# Side-chain preferences of a minibinder against an Oscillospiraceae Hpt domain-containing protein

This site on an Hpt domain-containing protein from Oscillospiraceae asks a binder to cover a hydrophobic helical surface while accommodating the charged and polar groups around it. Burying phenylalanines and aliphatic side chains is generally favorable, but stripping water from a nearby charge is costly unless a partner replaces it.

Target sequence: MTTREFYESIGASYDSVLVRFGSEKMITKFAKRFADDTTFQDMCKALEEKNAKEAFRMAHTLKGICSNLGFDELYKASYDLTEDLRDGELSGYEQDYEKVCEKYKIVYDSVTKIDN

Starting 80-residue minibinder: SPEETLGSLRFVRKLLPMLKKFGFTKEDDLKALQSLVERNIRAIANAPDGKSATALYAIRELKKELKKVEAAIEAAKAAQ

Computed backbone of the complex, before any changes:
């Protein structure tokens, strides 16, 4: 699939991202590298280990990556999870965490289909 | 608009750390980032509100980011 088709498949605005990046080649390069980035997995591990501080840091990092890459739905889910974890307590986050996992899977599965 | 201008500044500020995190440290990658920052500066300056206090602030801050990118390019050249 094209980079435009990728953004459409994840419910995002390719044109908005293109305005900021100015280059489809650069968008494609960053979006494909996201599949290799471990921030999501590091966040999941931190939550499994009950490490609230690390989980917050990873959720905040994921939110920032999604903001820049224009992964709008994963950004929104990551934003909500980040706010749940900000106070350092591990309560009330589980529903937002499930949403992040769902949206991450959609992005990950689609980004591996982008043509070079 | 002030929202678009400040959004562009936030985008550029986050992009250099993300570039480093993703391992994009080669000269060609850094030159692409340089062009992107320069494009954002020009877009803000050429907008109808390009002389507003917000636009001038954002341009000043983007020029600081541009200097960081230029330094990273020179470091990449020296390492080759």
């Amino acid at each position: 699939m094209t980079t435009r088709e990728f953004y459409e498949s994840i419910g995002a605005s390719y044109d908005s991202v293109l305005v900021r990046f100015g280059s489809e080649k650069m968008i494609t390069k960053f979006a494909k590298r996201f599949a290799d980035d471990t921030t999501f997995q590091d966040m999941c591990k931190a939550l499994e280990e009950k490490n609230a501080k690390e989980a917050f840091r990873m959720a905040h990092t994921l939110k920032g990556i999604c903001s820049n890459l224009g992964f709008d739905e994963l950004y929104k889910a990551s934003y909500d999870l980040t706010e749940d974890l900000r106070d350092g307590e591990l309560s009330g986050y589980e529903q937002d965490y499930e949403k992040v996992c769902e949206k991450y899977k959609i992005v990950y599965d689609s980004v591996t289909k982008i043509d070079n | 608009s002030p929202e678009e201008t400040l959004g562009s500044l936030r985008f550029v500020r986050k992009l250099l750390p993300m570039l480093k995190k993703f391992g994009f440290t080669k000269e060609d990658d850094l030159k692409a980032l340089q062009s992107l920052v320069e494009r954002n500066i020009r877009a803000i300056a050429n907008a109808p509100d390009g002389k507003s206090a917000t636009a001038l602030y954002a341009i000043r801050e983007l020029k600081k980011e541009l200097k960081k990118v230029e330094a990273a390019i020179e470091a990449a050249k020296a390492a080759q």

All structures and outcomes are computed rather than measured, with each effect reflecting how a structure prediction model rates the interface.

The binder's first helix lies across target Phe21, Phe30, Ile65 and Asn68. A loop passes target Lys29 and Arg33, and the second helix returns over target Met26. Each candidate is compared with the template, the best design so far, and its substitutions are carried forward only where stated. Substitutions always refer to the binder.

## Contacts along the two helices

Gly7Lys/Arg39Tyr leaves predicted binding essentially unchanged. In the first helix, Lys7 brings a positive charge near target Arg20, where glycine has no lasting contact. In the second, Tyr39 still rests against target Gly22 but lacks arginine's hydrogen bonds to the backbone of target Val19 and Arg20. Binder Leu15 also leaves target Phe21. The contacts do not explain why these changes carry no net cost.

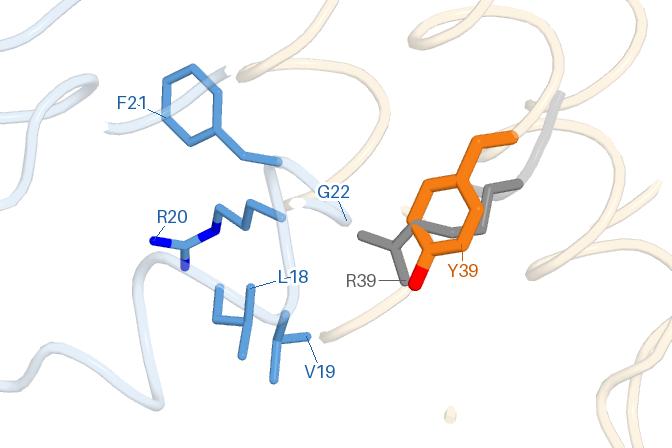
Arg39Tyr beside target residues Leu18 to Gly22, with the old side chain gray, the new one orange and the target blue. Each close-up shows one of several predicted models, with close polar atoms joined by dashes; a bond that most other predictions lack is treated as absent in the text.

Phe11His/Asp29Tyr is predicted to bind far more weakly. In the template, Phe11 of the first helix lies against target Arg20, Phe21 and Asn68, while Asp29 of the second forms a salt bridge with target Lys29. The candidate cannot be placed reliably on the target. A more polar ring, a missing charge or both could be responsible.

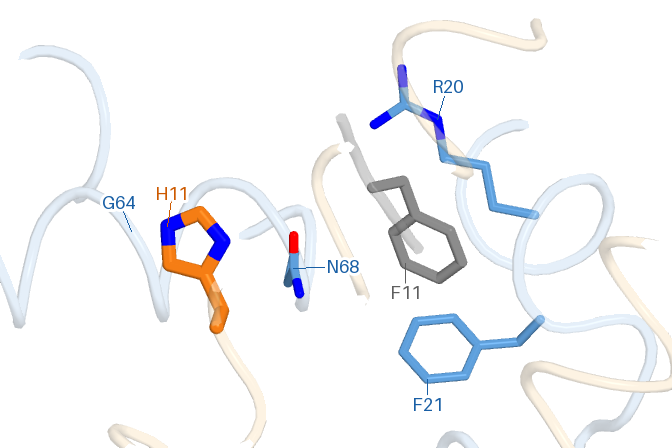
Phe11His, overlaid on the template's pose, with target Arg20, Phe21, Gly64 and Asn68.

Leu15Ile/Lys21Val also brings a large predicted loss. Binder Leu15 normally meets target Phe21 and Phe30, while Lys21 pairs with target Asp37, hydrogen-bonds to Thr39 and lies along Thr61 and Ile65. The model finds no dependable arrangement for this candidate. Removing the charge and putting β-branched residues into the first helix are both plausible costs.

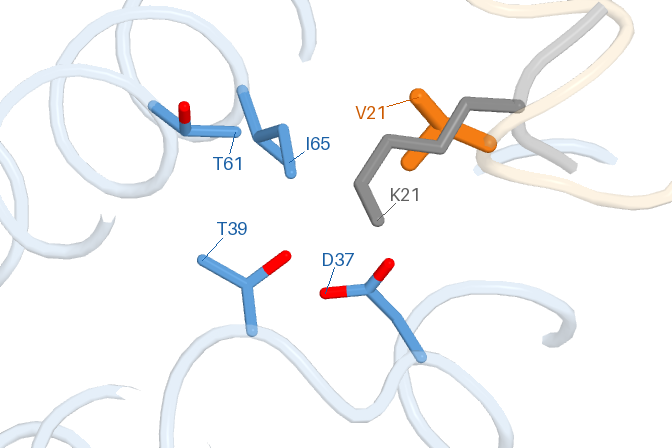
Lys21Val with target Asp37, Thr39, Thr61 and Ile65.

## The connecting loop and the flanking helices

Phe24Leu is predicted to bind much more tightly and becomes the template. Either residue at this loop position touches target Lys29, Phe30 and Arg33. With leucine, the backbone of binder Gly23 gains a hydrogen bond to target Arg33, while binder Lys21 loses contact with target Thr61. The smaller side chain may let the loop settle more comfortably on the same surface.

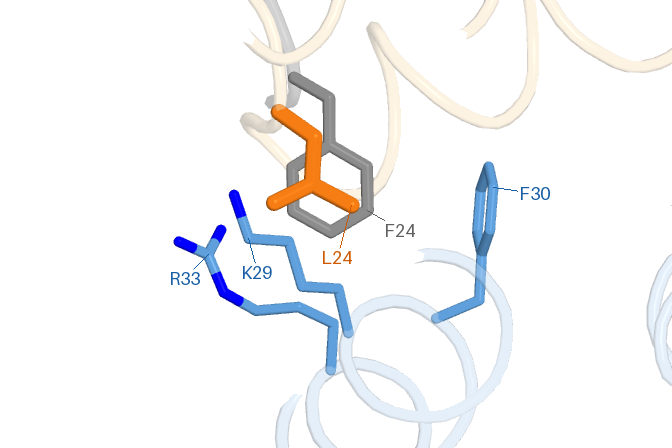
Phe24Leu with target Lys29, Phe30 and Arg33.

Phe22Trp/Arg39His gives a large predicted loss. At the end of the first helix, Phe22 nestles among target Phe30, Arg33, Phe34, Asp37, Ile65 and Leu69. Tryptophan adds a hydrogen bond to Asp37 but gives up Phe30 and Leu69, suggesting that its larger ring fits less well. His39 replaces this template's hydrogen bond to the backbone of target Phe21 with one to Val19.

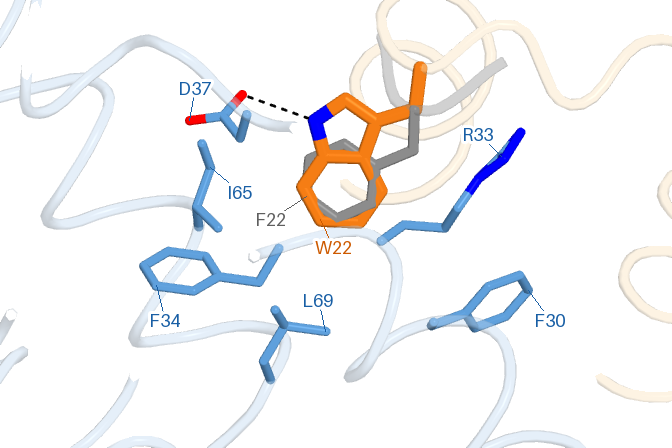
Phe22Trp among target Phe30, Arg33, Phe34, Asp37, Ile65 and Leu69.

Arg39His alone is predicted to bind more weakly. Histidine again bonds to the backbone of target Val19 and touches Gly22, while binder Leu15 loses target Phe21 and binder Gly23 loses its bond to target Arg33. The loss is milder than with Phe22Trp included, which implies that tryptophan adds a penalty of its own.

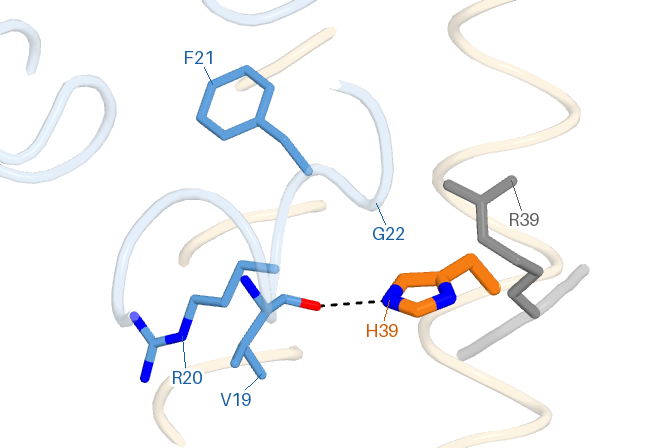
Arg39His with target Val19, Arg20, Phe21 and Gly22.

## The hydrophobic center and its borders

Met18Ile/Leu19Met yields a predicted gain, and both substitutions join Leu24 in the template. In the first helix, Ile18 keeps methionine's contacts with target Phe30, Ile65 and Asn68 but not Leu69, and position 19 stays on target Phe30. Elsewhere, binder Leu15 picks up target Phe30, binder Ala32 meets target Met26, and the backbone of binder Phe11 bonds to target Asn68. The pair may seat the helices better, although neither substitution can be credited separately.

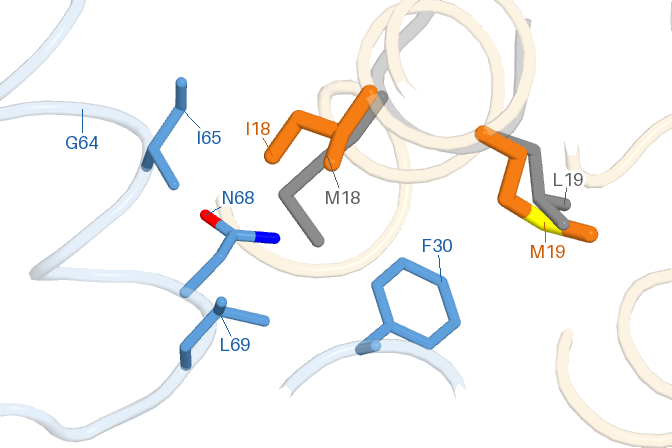
Met18Ile/Leu19Met with target Phe30, Gly64, Ile65, Asn68 and Leu69.

Leu24Phe, which restores the starting loop residue, is predicted to bind more weakly. The ring touches the same target residues as leucine, and binder Lys21 regains target Thr61. The preference for leucine thus holds in both backgrounds and probably reflects shape.

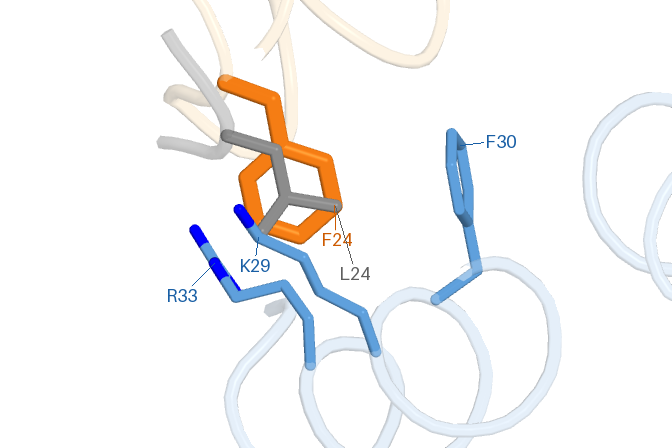
Leu24Phe with target Lys29, Phe30 and Arg33.

Ser8Arg makes no appreciable difference to predicted binding. Neither side chain at this first-helix position engages the target consistently, which probably explains the tolerance, although binder Ala32 slips away from target Met26.

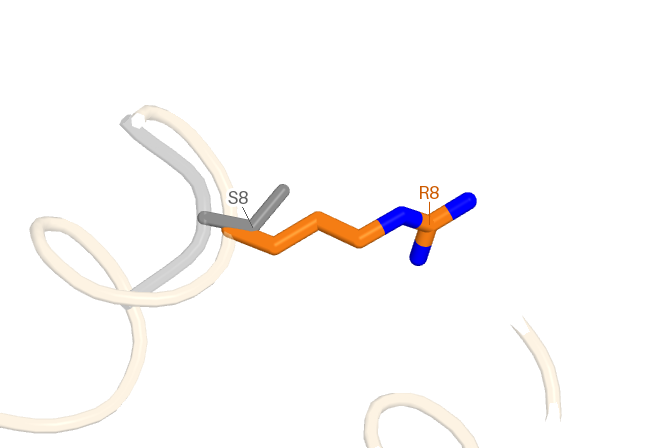
Ser8Arg, with no target residue near enough to be drawn.

## The second helix and the loop

Leu36Val/Arg39His produces a predicted loss. The shorter Val36 still reaches target Phe21 and Met26. His39 trades the backbone bond to target Phe21 for one to Val19, and binder Asn40 gains a bond to the backbone of target Arg20. Because histidine alone is unfavorable in the previous template, valine need not be the cause.

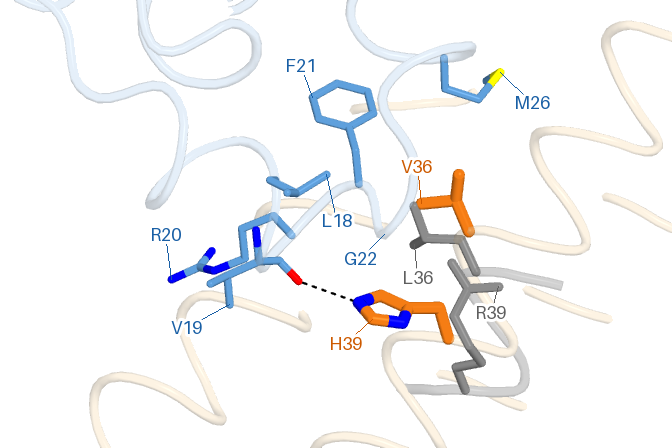
Leu36Val/Arg39His with target residues Leu18 to Gly22 and Met26.

Arg39His by itself is predicted to weaken binding in this template too. Here the bond to the backbone of target Phe21 disappears and no persistent contact replaces it. Arginine's length and charged, hydrogen-donating tip probably suit this stretch of backbone better than histidine's short ring. The neutral result for the earlier tyrosine-containing pair, however, cautions against calling arginine indispensable.

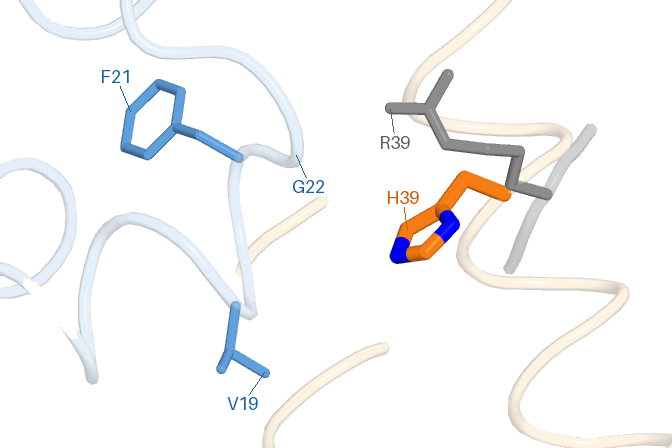
Arg39His with target Val19, Phe21 and Gly22.

With Leu24Val, the design is predicted to bind more weakly. Valine retains target Lys29, Phe30 and Arg33, so the contacts alone do not explain the result. Together with the phenylalanine comparisons, it suggests an optimum in size and shape, with valine too short and phenylalanine too bulky.

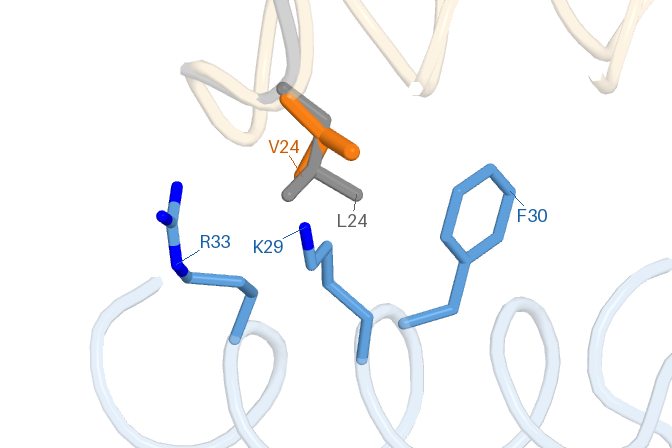
Leu24Val with target Lys29, Phe30 and Arg33.

## The binding face of the first helix and the charged rim

Lys21Phe causes a large predicted loss. The ring lies against target Thr61 and Ile65 but cannot reproduce lysine's salt bridge to Asp37 or its hydrogen bond to Thr39. Binder Leu24 and Ala32 also lose target Lys29 and Met26, respectively. Hydrophobic contact appears to be a poor exchange for polar pairing here.

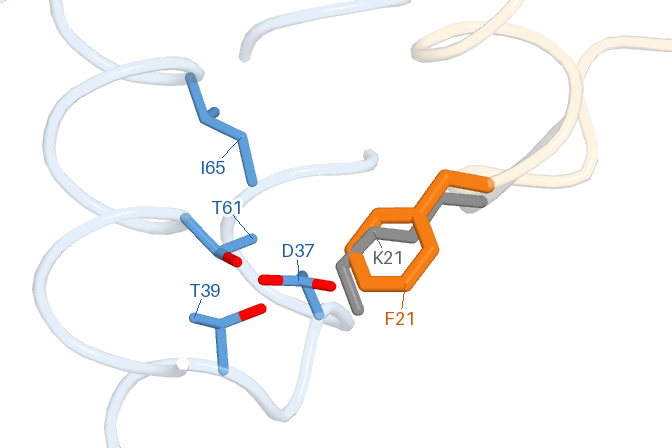
Lys21Phe with target Asp37, Thr39, Thr61 and Ile65.

Leu15Pro is predicted to bind far more weakly. Leucine spans target Phe21 and Phe30, whereas proline only grazes Asn68. Binder Phe11 also parts from target Phe21, and binder Lys14 no longer rests against target Asn68. Proline lacks the backbone amide hydrogen that a helix uses, so distortion may compound the lost packing.

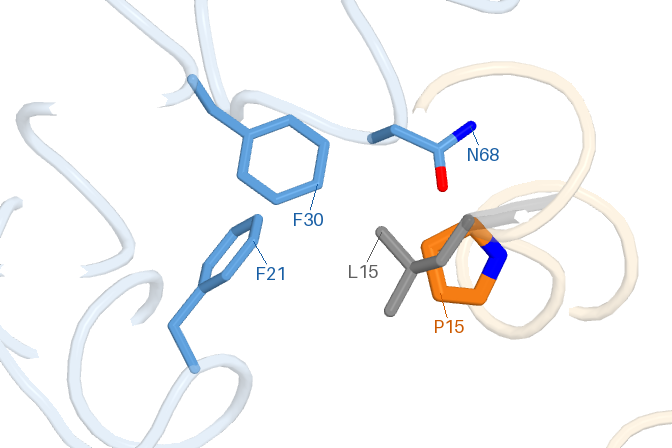
Leu15Pro with target Phe21, Phe30 and Asn68.

Lys21Asn/Asp29Thr results in a predicted loss. The salt bridges to target Asp37 and Lys29 become hydrogen bonds from neutral side chains, and Asn21 does not reach target Thr39 or Ile65. Polarity alone seems not to replace complementary charge and reach, though each substitution's share is unresolved.

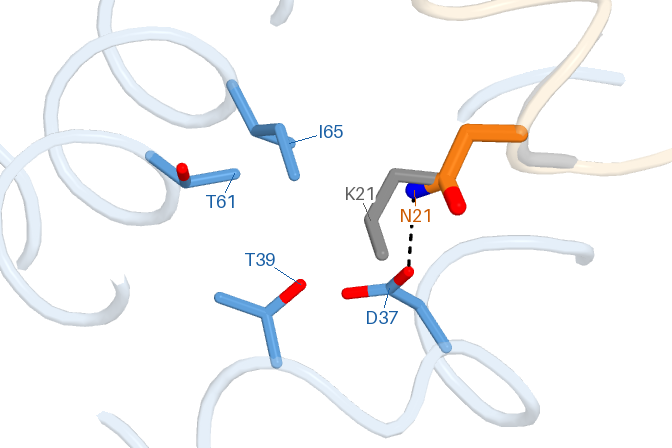
Lys21Asn with target Asp37, Thr39, Thr61 and Ile65.

Phe11Leu leads to much weaker predicted binding. Leucine keeps target Arg20 and Asn68 and adds Ser67, but loses target Phe21 and the backbone hydrogen bond to Asn68. A broad aromatic ring may bridge these residues in a way that a smaller aliphatic group cannot.

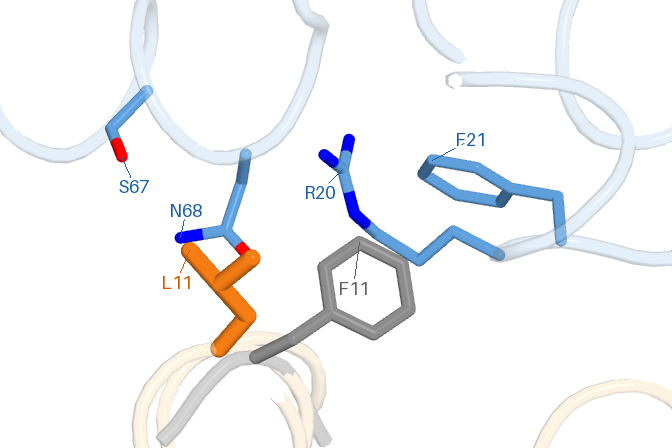
Phe11Leu with target Arg20, Phe21, Ser67 and Asn68.

## The interface as a whole

The best design in the series carries Met18Ile/Leu19Met/Phe24Leu. It is predicted to bind much more tightly than the starting design, and its interface is modelled with confidence.

Final sequence: SPEETLGSLRFVRKLLPIMKKFGLTKEDDLKALQSLVERNIRAIANAPDGKSATALYAIRELKKELKKVEAAIEAAKAAQ

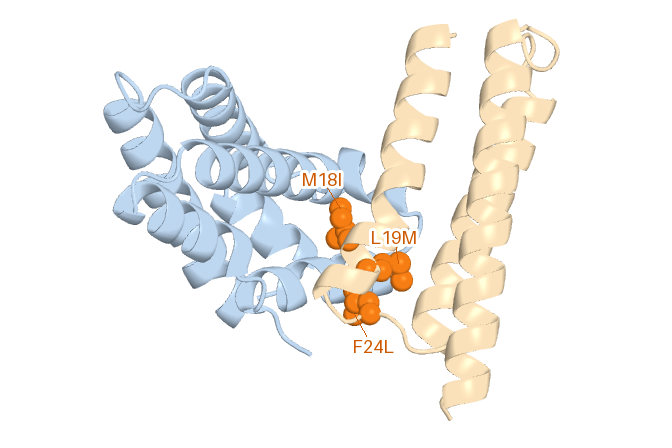
The final complex, with the target pale blue, the binder pale orange and the side chains of Met18Ile/Leu19Met/Phe24Leu as orange spheres.

The predictions favor a hydrophobic face on the binder's first helix, with phenylalanine at 11 against target Phe21, leucine at 15 across target Phe21 and Phe30, and phenylalanine at 22 reaching target Phe30 and Leu69. Isoleucine at 18 and methionine at 19 are favored as a pair, and the loop does best with a mid-sized leucine at 24.

Around this face, the predictions favor lysine at 21 for target Asp37 and arginine over histidine at 39 for the target backbone. Aspartate at 29 complements target Lys29, although its contribution is not isolated, and position 8 tolerates arginine. The changes to avoid are proline at 15, leucine at 11, tryptophan at 22, phenylalanine or valine at 24, and removal of the positive charge at 21.